Side-chain substitutions in a minibinder against a putative pre-16S rRNA nuclease

The starting design is a 64-residue minibinder that rests its second and third helices against a putative pre-16S rRNA nuclease from Verrucomicrobiota. All structures and binding outcomes described here are computed predictions, and none comes from an experiment.

Target sequence: MNYLGIDWGEKRIGLAFADEIGIAMPLQAAVAASKKERMRHIAEMITQRRAQELVVGYPLNMDGSIGFKAKEVDVFIEELEKRFRLPIHRVDERLSSHSVEQGLRGQKKKPTRQSGEIDSRAAALILQDFIEERSIRSGL

Starting binder sequence: DDDDDEDAKNLSLIYFYLDAFKGKSKRLNFIARRTLRLLADPSTTSSMLKRMAPRLEYWYKNFV

Predicted complex (target, then binder):
């Protein structure tokens, strides 16, 4: 199964990829100035990587409610659905493993490049956590 | 011959990374267990070994 992981942001969209190996890797983030160009970048990654399912980070409020940010992600997901007609999975970003691991490891290898590199690393963590959870549920 | 040498090189790297992942975090332990399952699977190809090594390197460099 080929997955594209997505960490949506208003100006930058982090991207990651995984296949049957089940080990996620960051991709170049979509950082073009216009929303249309960022969506085109996503379309190119879907084609190049033959993505079959999309995995999108879902930023709930700390109390579990759907806030403004999660609603913006829902609008983005609707655009993905219209354009690609692929299954889309939402991954809850609260209290996730990536937040804890980033705090513990943040000083060792800091990104010095474009801000999109941080976003794509976040997408890789989101995607890896999704793969782990799906694997556990299949084992049941 | 050259494929066999490349496989041995990739396997050596893979086992080095898996040893480094043990006990480091929940996520790294999961990646290590998944990788071991793939290595034990007789359907795992040289192409898969070639793709495993650089992905494990990313996780090693950034999270170990």
């Amino acid at each position: 199964m080929n997955y594209l992981g997505i960490d949506w942001g208003e100006k930058r969209i982090g991207l990651a990829f995984a296949d049957e190996i089940g080990i996620a890797m960051p991709l170049q983030a979509a950082v073009a100035a216009s929303k249309k160009e960022r969506m085109r970048h996503i379309a190119e990654m879907i084609t190049q990587r033959r993505a079959q399912e999309l995995v999108v980070g879902y930023p709930l409020n700390m109390d579990g409610s759907i806030g403004f940010k999660a609603k913006e992600v829902d609008v983005f997901i609707e655009e993905l659905e219209k354009r690609f007609r692929l299954p889309i999975h939402r991954v809850d970003e609260r209290l996730s493993s990536h937040s804890v691991e980033q705090g513990l490891r943040g000083q060792k290898k800091k990104p010095t490049r474009q801000s999109g590199e941080i976003d794509s690393r976040a997408a890789a963590l989101i995607l890896q956590d999704f793969i782990e959870e799906r694997s556990i549920r299949s084992g049941l | 011959d050259d494929d066999d040498d490349e496989d041995a090189k990739n396997l050596s790297l893979i086992y080095f990374y898996l040893d480094a992942f043990k006990g480091k975090s929940k996520r790294l332990n999961f990646i290590a267990r998944r990788t071991l399952r793939l290595l034990a699977d007789p359907s795992t190809t040289s192409s898969m070994l070639k793709r495993m090594a650089p992905r494990l390197e990313y996780w090693y460099k950034n999270f170990v």

The binder covers a target loop running from D19 to P26 and a neighbouring target helix. From binder helix 2, R27 and F30 lie against the target helix, I31 spans helix and loop, and R34 and L38 meet the loop. Binder helix 3 follows the loop with R51, M52, R55, L56 and Y58, then reaches the target helix with W59 and F63. Each variant is compared with the baseline, the most favourable design up to that point, which is initially this one.

(1) With L38→A/M52→K, predicted binding is greatly reduced. Both binder residues originally touch target I21, from helices 2 and 3 respectively. Alanine no longer reaches it, while lysine keeps the contact but brings a charge to a hydrophobic side chain. Poorer burial of I21 is a plausible cause, although the two substitutions cannot be separated.

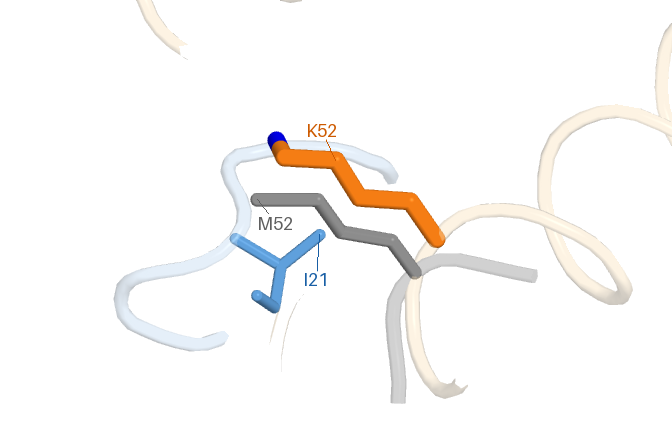
M52→K beside target I21, with the old side chain gray, the new one orange and target residues blue. Only one of the repeated predictions is pictured each time, with dashes for its possible hydrogen bonds; the discussion ignores those that don't recur across predictions.

(2) W59→R, in helix 3, is predicted to be damaging. The tryptophan hydrogen-bonds to the backbone of target A24 and lies against L125 and Q128. Arginine retains that bond, adds one to Q128 and touches I23, but leaves L125. Hydrogen bonding apparently cannot replace the broad indole surface.

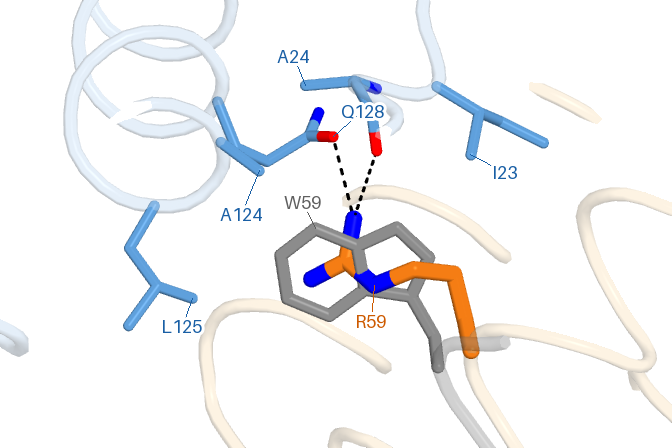
W59→R with target I23, A24, L125 and Q128.

(3) Predicted affinity decreases for R27→K/R51→T. In helix 2, lysine preserves the arginine's contacts with target L125, Q128 and D129 and gains a salt bridge to E132. In helix 3, threonine still touches target I21 but gives up the salt bridges to D19 and E20. That is the more visible loss, though either substitution could be responsible.

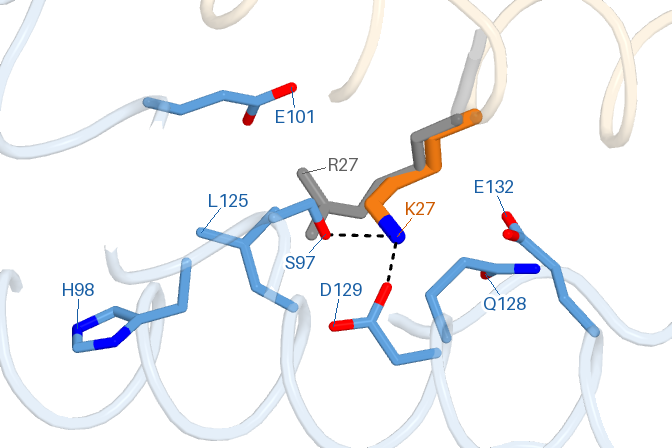
R27→K among target L125, Q128, D129 and E132.

(4) R51→I/L56→Y lowers predicted affinity sharply. Isoleucine keeps only the contact with target I21, leaving D19 and E20 without the arginine's charge. Tyrosine meets target I23, as leucine did, and finds no further partner for its larger ring. Crowding at position 56 may therefore compound the lost salt bridges.

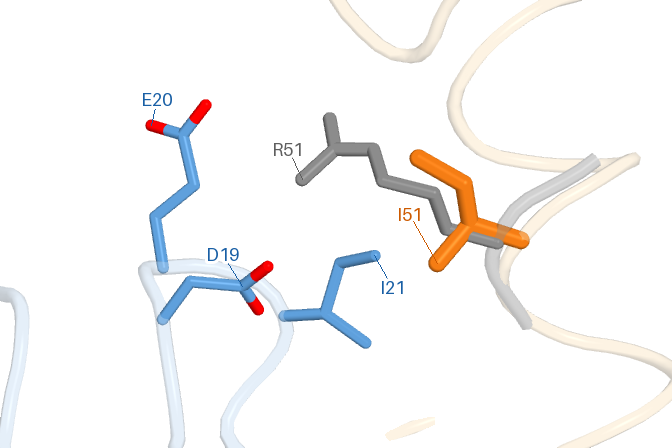
R51→I beside target D19, E20 and I21.

(5) After K26→Q, predicted binding is essentially unchanged. This helix 2 lysine only grazes target E132, and glutamine makes no lasting contact, so the charge seems to contribute little. The substitution is not retained.

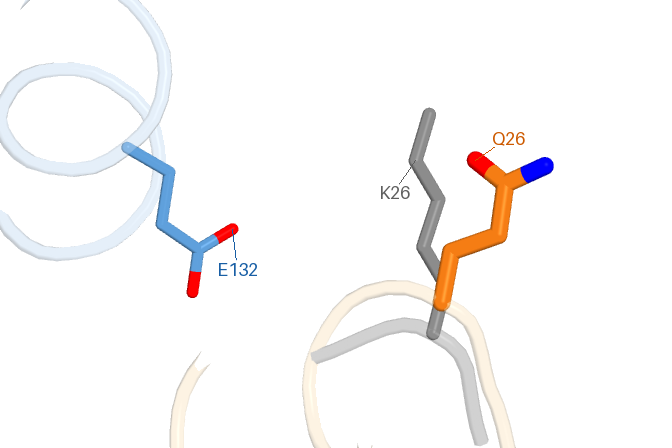
K26→Q near target E132.

(6) M48→W/R51→Q is predicted to be tolerated, without displacing the baseline. Glutamine loses the salt bridges to target D19 and E20, while tryptophan in helix 3 settles against E20 and I21, which methionine only brushed. Binder R34 also gains hydrogen bonds to the loop backbone. Either these gains compensate, or the salt bridges matter less than variants 3 and 4 suggest.

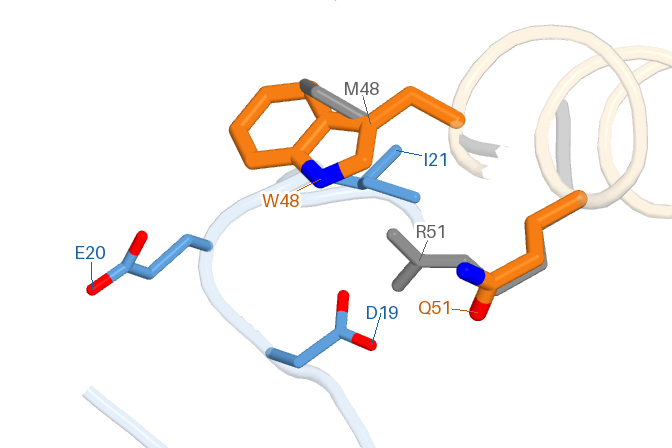
R51→Q and M48→W with target D19, E20 and I21.

(7) For M48→V/R55→Y, predicted affinity decreases steeply. Valine touches target I21. Tyrosine exchanges the arginine's salt bridge to target D19 for a hydrogen bond, keeps I23 and M25, and adds I21. These contacts offer no clear explanation for so large a decline.

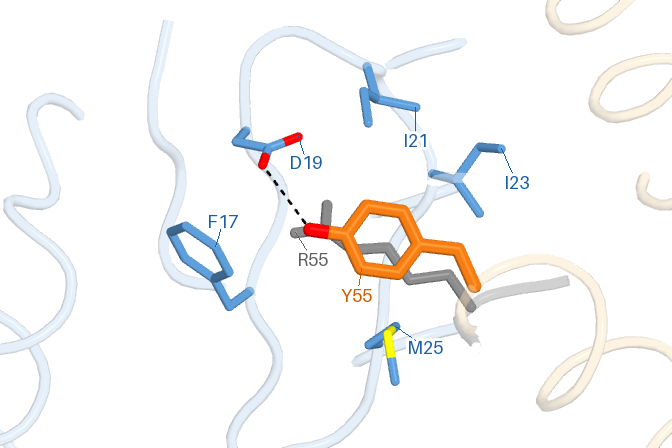
R55→Y with target F17, D19, I21, I23 and M25.

(8) R27→Y/K61→W reduces predicted binding. Tyrosine stays against target L125 and Q128 and reaches S99, but its link to D129 becomes a hydrogen bond, with binder K26 taking over the salt bridge. In helix 3, tryptophan removes a like-charge approach to target K109 and touches K108. These apparent gains bring no net benefit, and the contacts do not show why.

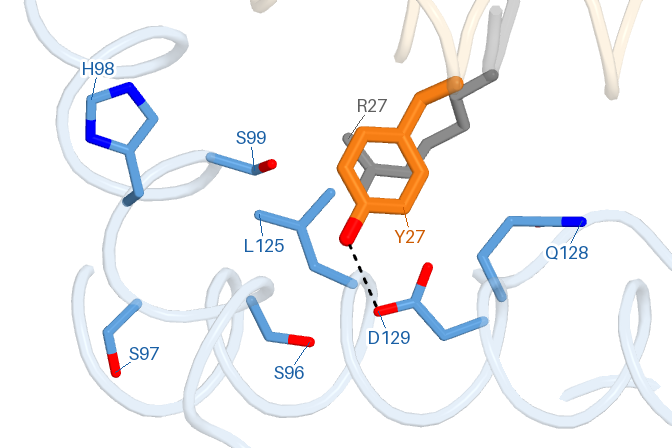
R27→Y among target S99, L125, Q128 and D129.

(9) R34→L/W59→I is predicted to be severely damaging. Leucine maintains the arginine's contact with target G22. Isoleucine, however, touches only target I23, forfeiting the A24 hydrogen bond along with L125 and Q128, and binder R27 also slips off L125. Read with variant 2, this suggests that position 59 needs size as well as hydrophobicity.

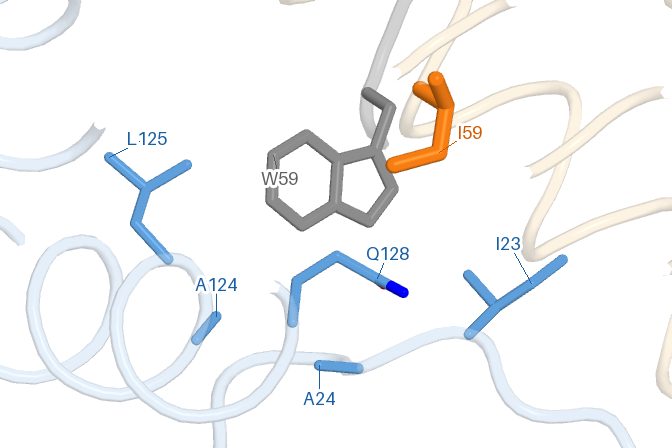
W59→I with target I23, A24, L125 and Q128.

(10) With R55→K/F63→L, predicted affinity decreases. Lysine lies along target I21, I23 and M25 but, despite its charge, forms no salt bridge with D19. Near the end of helix 3, leucine fails to hold the phenylalanine's contact with target L125. Each substitution removes an interaction, so both may contribute.

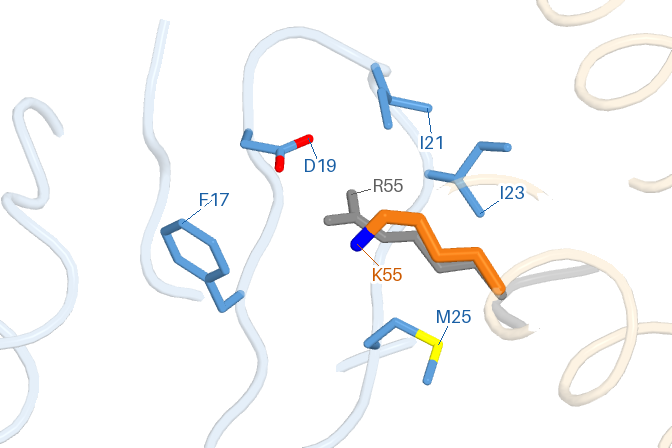
R55→K beside target D19, I21, I23 and M25.

(11) Predicted binding is much reduced by R55→V/Y58→Q. No reliable arrangement of the complex emerges, so new contacts cannot be assigned. The original helix 3 residues together cover target D19, I23, M25 and P26, a stretch that a short valine and a polar glutamine would probably cover poorly.

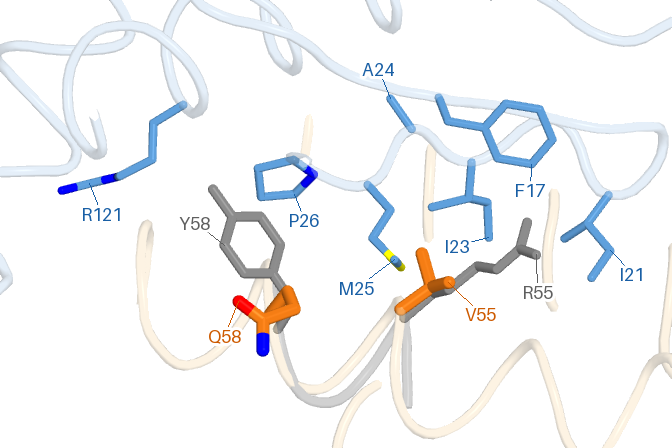
R55→V and Y58→Q near target I23, M25 and P26.

(12) R37→L leaves predicted binding about where it was and is not adopted. The helix 2 arginine is only marginally in contact with target S135, and leucine has no consistent partner. Binder R34 gains contacts with target I21, to no evident advantage.

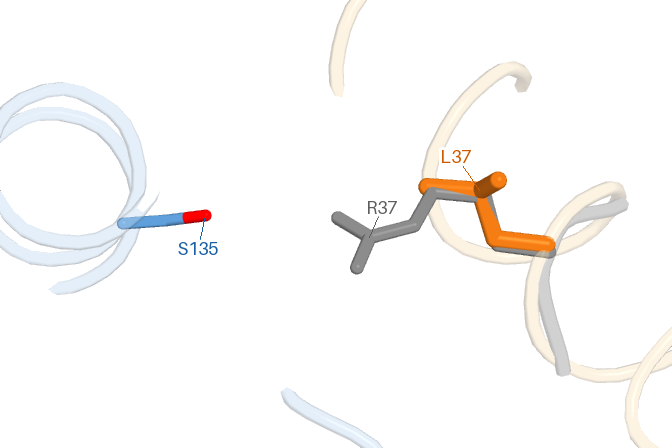
R37→L near target S135.

(13) With R55→Y alone, predicted binding is improved, and this variant becomes the baseline. Where arginine paired with target D19 and touched I23 and M25, tyrosine hydrogen-bonds to D19 and extends the nonpolar contact to F17 and I21. Its ring and hydroxyl appear well matched to a hydrophobic patch bordered by an acid. Binder R34 also bonds to the backbone of I21. The result implicates M48→V in the decline of variant 7, at least alongside this tyrosine, perhaps because β-branched valine suits a helix poorly.

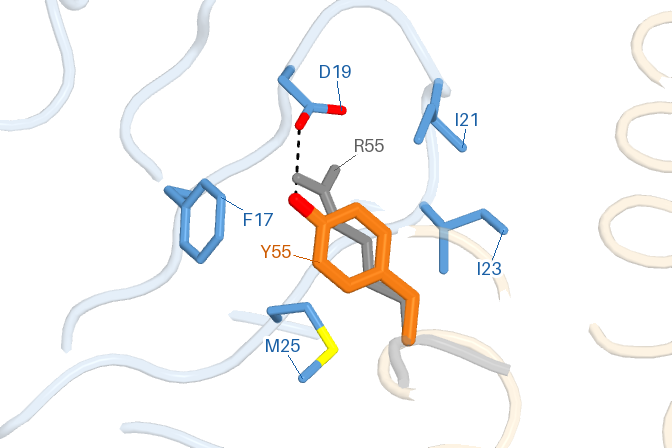
R55→Y against target F17, D19, I21, I23 and M25.

(14) R34→F is predicted to be tolerated, and the baseline stands. The arginine's hydrogen bond to the backbone of target I21 disappears, and phenylalanine only skims I21, G22 and S135. This helix 2 bond thus seems dispensable.

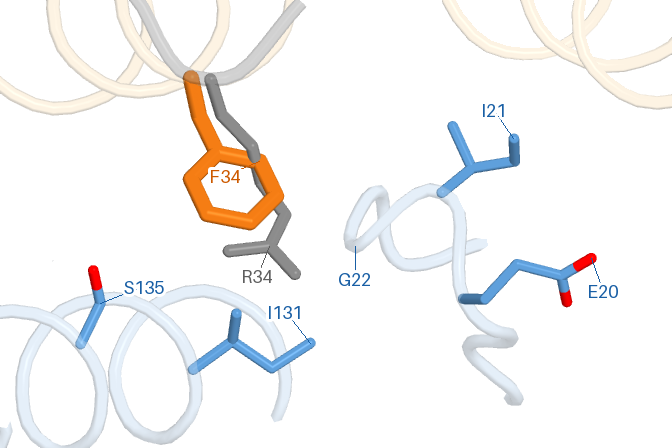
R34→F near target I21, G22 and S135.

(15) F30→N/M48→N has little effect on predicted affinity and is not kept. In helix 2, asparagine retains target E132 but loses S135. At position 48, a hydrogen bond to target E20 replaces the contact with I21, while binder R34 switches from the loop backbone to a salt bridge with E132. The new polar interactions may offset the lost nonpolar surface.

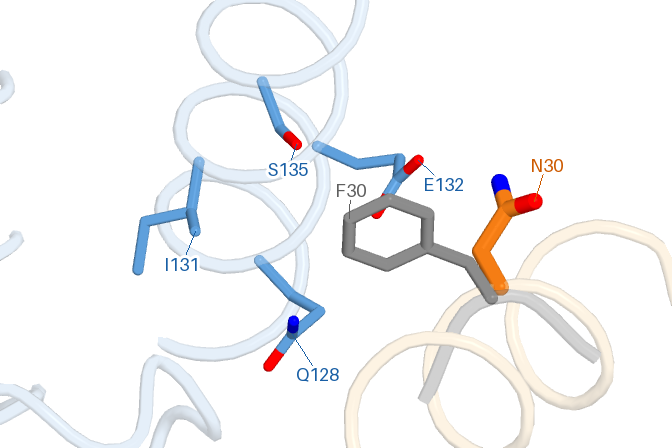
F30→N with target I131, E132 and S135.

(16) For R34→Y/Y55→E, predicted binding is drastically reduced, and the binder's placement is too uncertain for its contacts to be read. Glutamate would remove the ring from target F17, I21, I23 and M25 and put a negative charge near D19. Since position 34 accepts an aromatic residue in variant 14, the glutamate is the likelier cause.

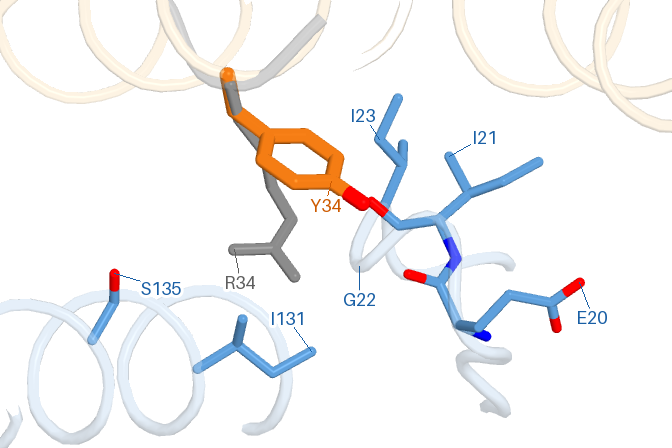
R34→Y, overlaid on the baseline's pose, with target I21, G22 and S135.

(17) R51→N/Y55→G brings a large fall in predicted affinity. Asparagine loses the salt bridges to target D19 and E20, and glycine leaves only slight contact with I23 and M25. Binder M48 and Y58 also lose their hold on target I21 and M25, respectively. Much of the loop is uncovered, and the flexibility of glycine may additionally loosen helix 3.

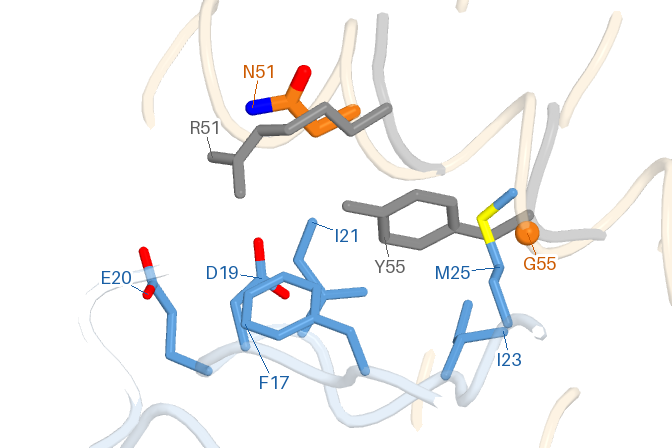
Y55→G and R51→N with target F17, D19, E20, I21, I23 and M25.

(18) P54→K/Y58→W is predicted to be advantageous, and both substitutions enter the baseline. Tryptophan keeps the tyrosine's contacts with target M25 and P26 and reaches on to R121 and A124, spanning loop and helix. Lysine has no stable target contact, whereas proline brushed M25, but removing a proline may steady helix 3. The gain cannot be assigned to either substitution alone.

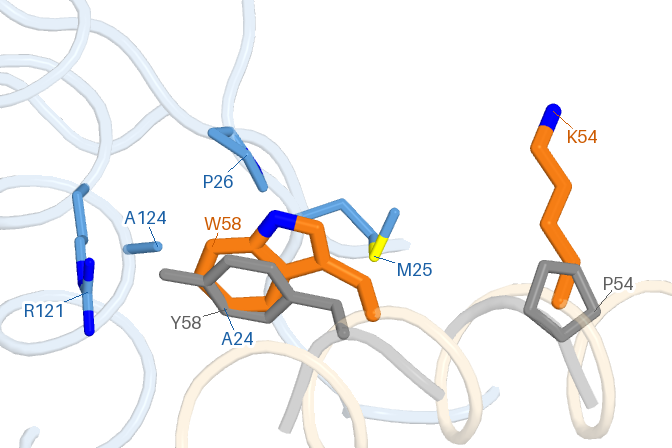
Y58→W and P54→K with target M25, P26, R121 and A124.

(19) With M52→L/W59→M, predicted affinity decreases greatly. Leucine preserves the contact with target I21, but methionine at position 59 only grazes I23 and loses A24, L125 and Q128. Binder R27, Y55 and F63 also lose interactions with target D129, F17 and L125, respectively. Although an effect of the leucine is not excluded, the tryptophan appears to position its neighbours as well as supplying contacts itself.

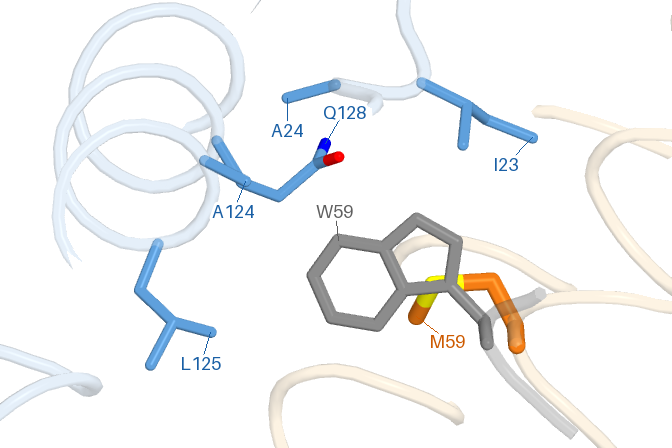
W59→M with target I23, A24, L125 and Q128.

The best design overall is variant 18, which carries P54→K/R55→Y/Y58→W relative to the start. Its predicted binding is greatly improved over the starting design, and its interface is modelled with confidence.

Final binder sequence: DDDDDEDAKNLSLIYFYLDAFKGKSKRLNFIARRTLRLLADPSTTSSMLKRMAKYLEWWYKNFV

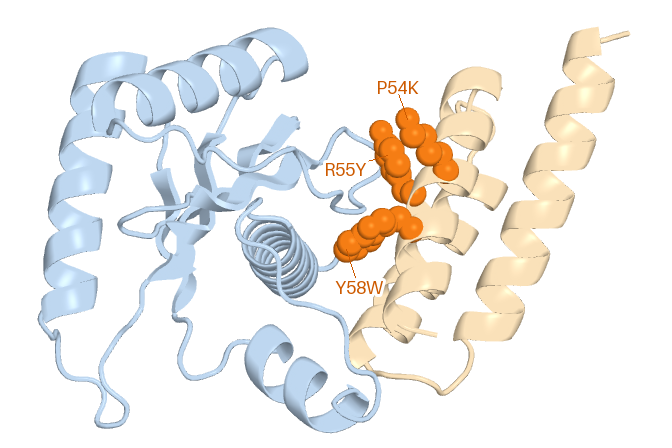
The final complex, with the target pale blue, the binder pale orange and the side chains that differ from the start as orange spheres.

The predictions favor a binder that covers the target's hydrophobic loop with large aromatic side chains, each able to make a hydrogen bond. Position 55 is best served by tyrosine, which lies across target F17, I21, I23 and M25 and bonds to D19. Position 59 calls for tryptophan, which links the backbone of target A24 to L125 and Q128, and every variant replacing it has lower predicted affinity. Tryptophan at 58, tested only together with lysine at 54, extends the coverage to target R121 and A124.

Around this core, the predictions favor keeping nonpolar binder residues at 38 and 52 against target I21, at 56 against I23 and at 63 against L125, together with arginines at 27 and 51 facing the target's acids. That evidence comes from paired substitutions, and arginine 51 is replaceable in one combination. Binder positions 26, 30, 34 and 37 appear more permissive, as does 48 apart from valine. The main things to avoid are small or acidic residues at 55, any loss of the indole at 59, and stripping the nonpolar cover from target I21.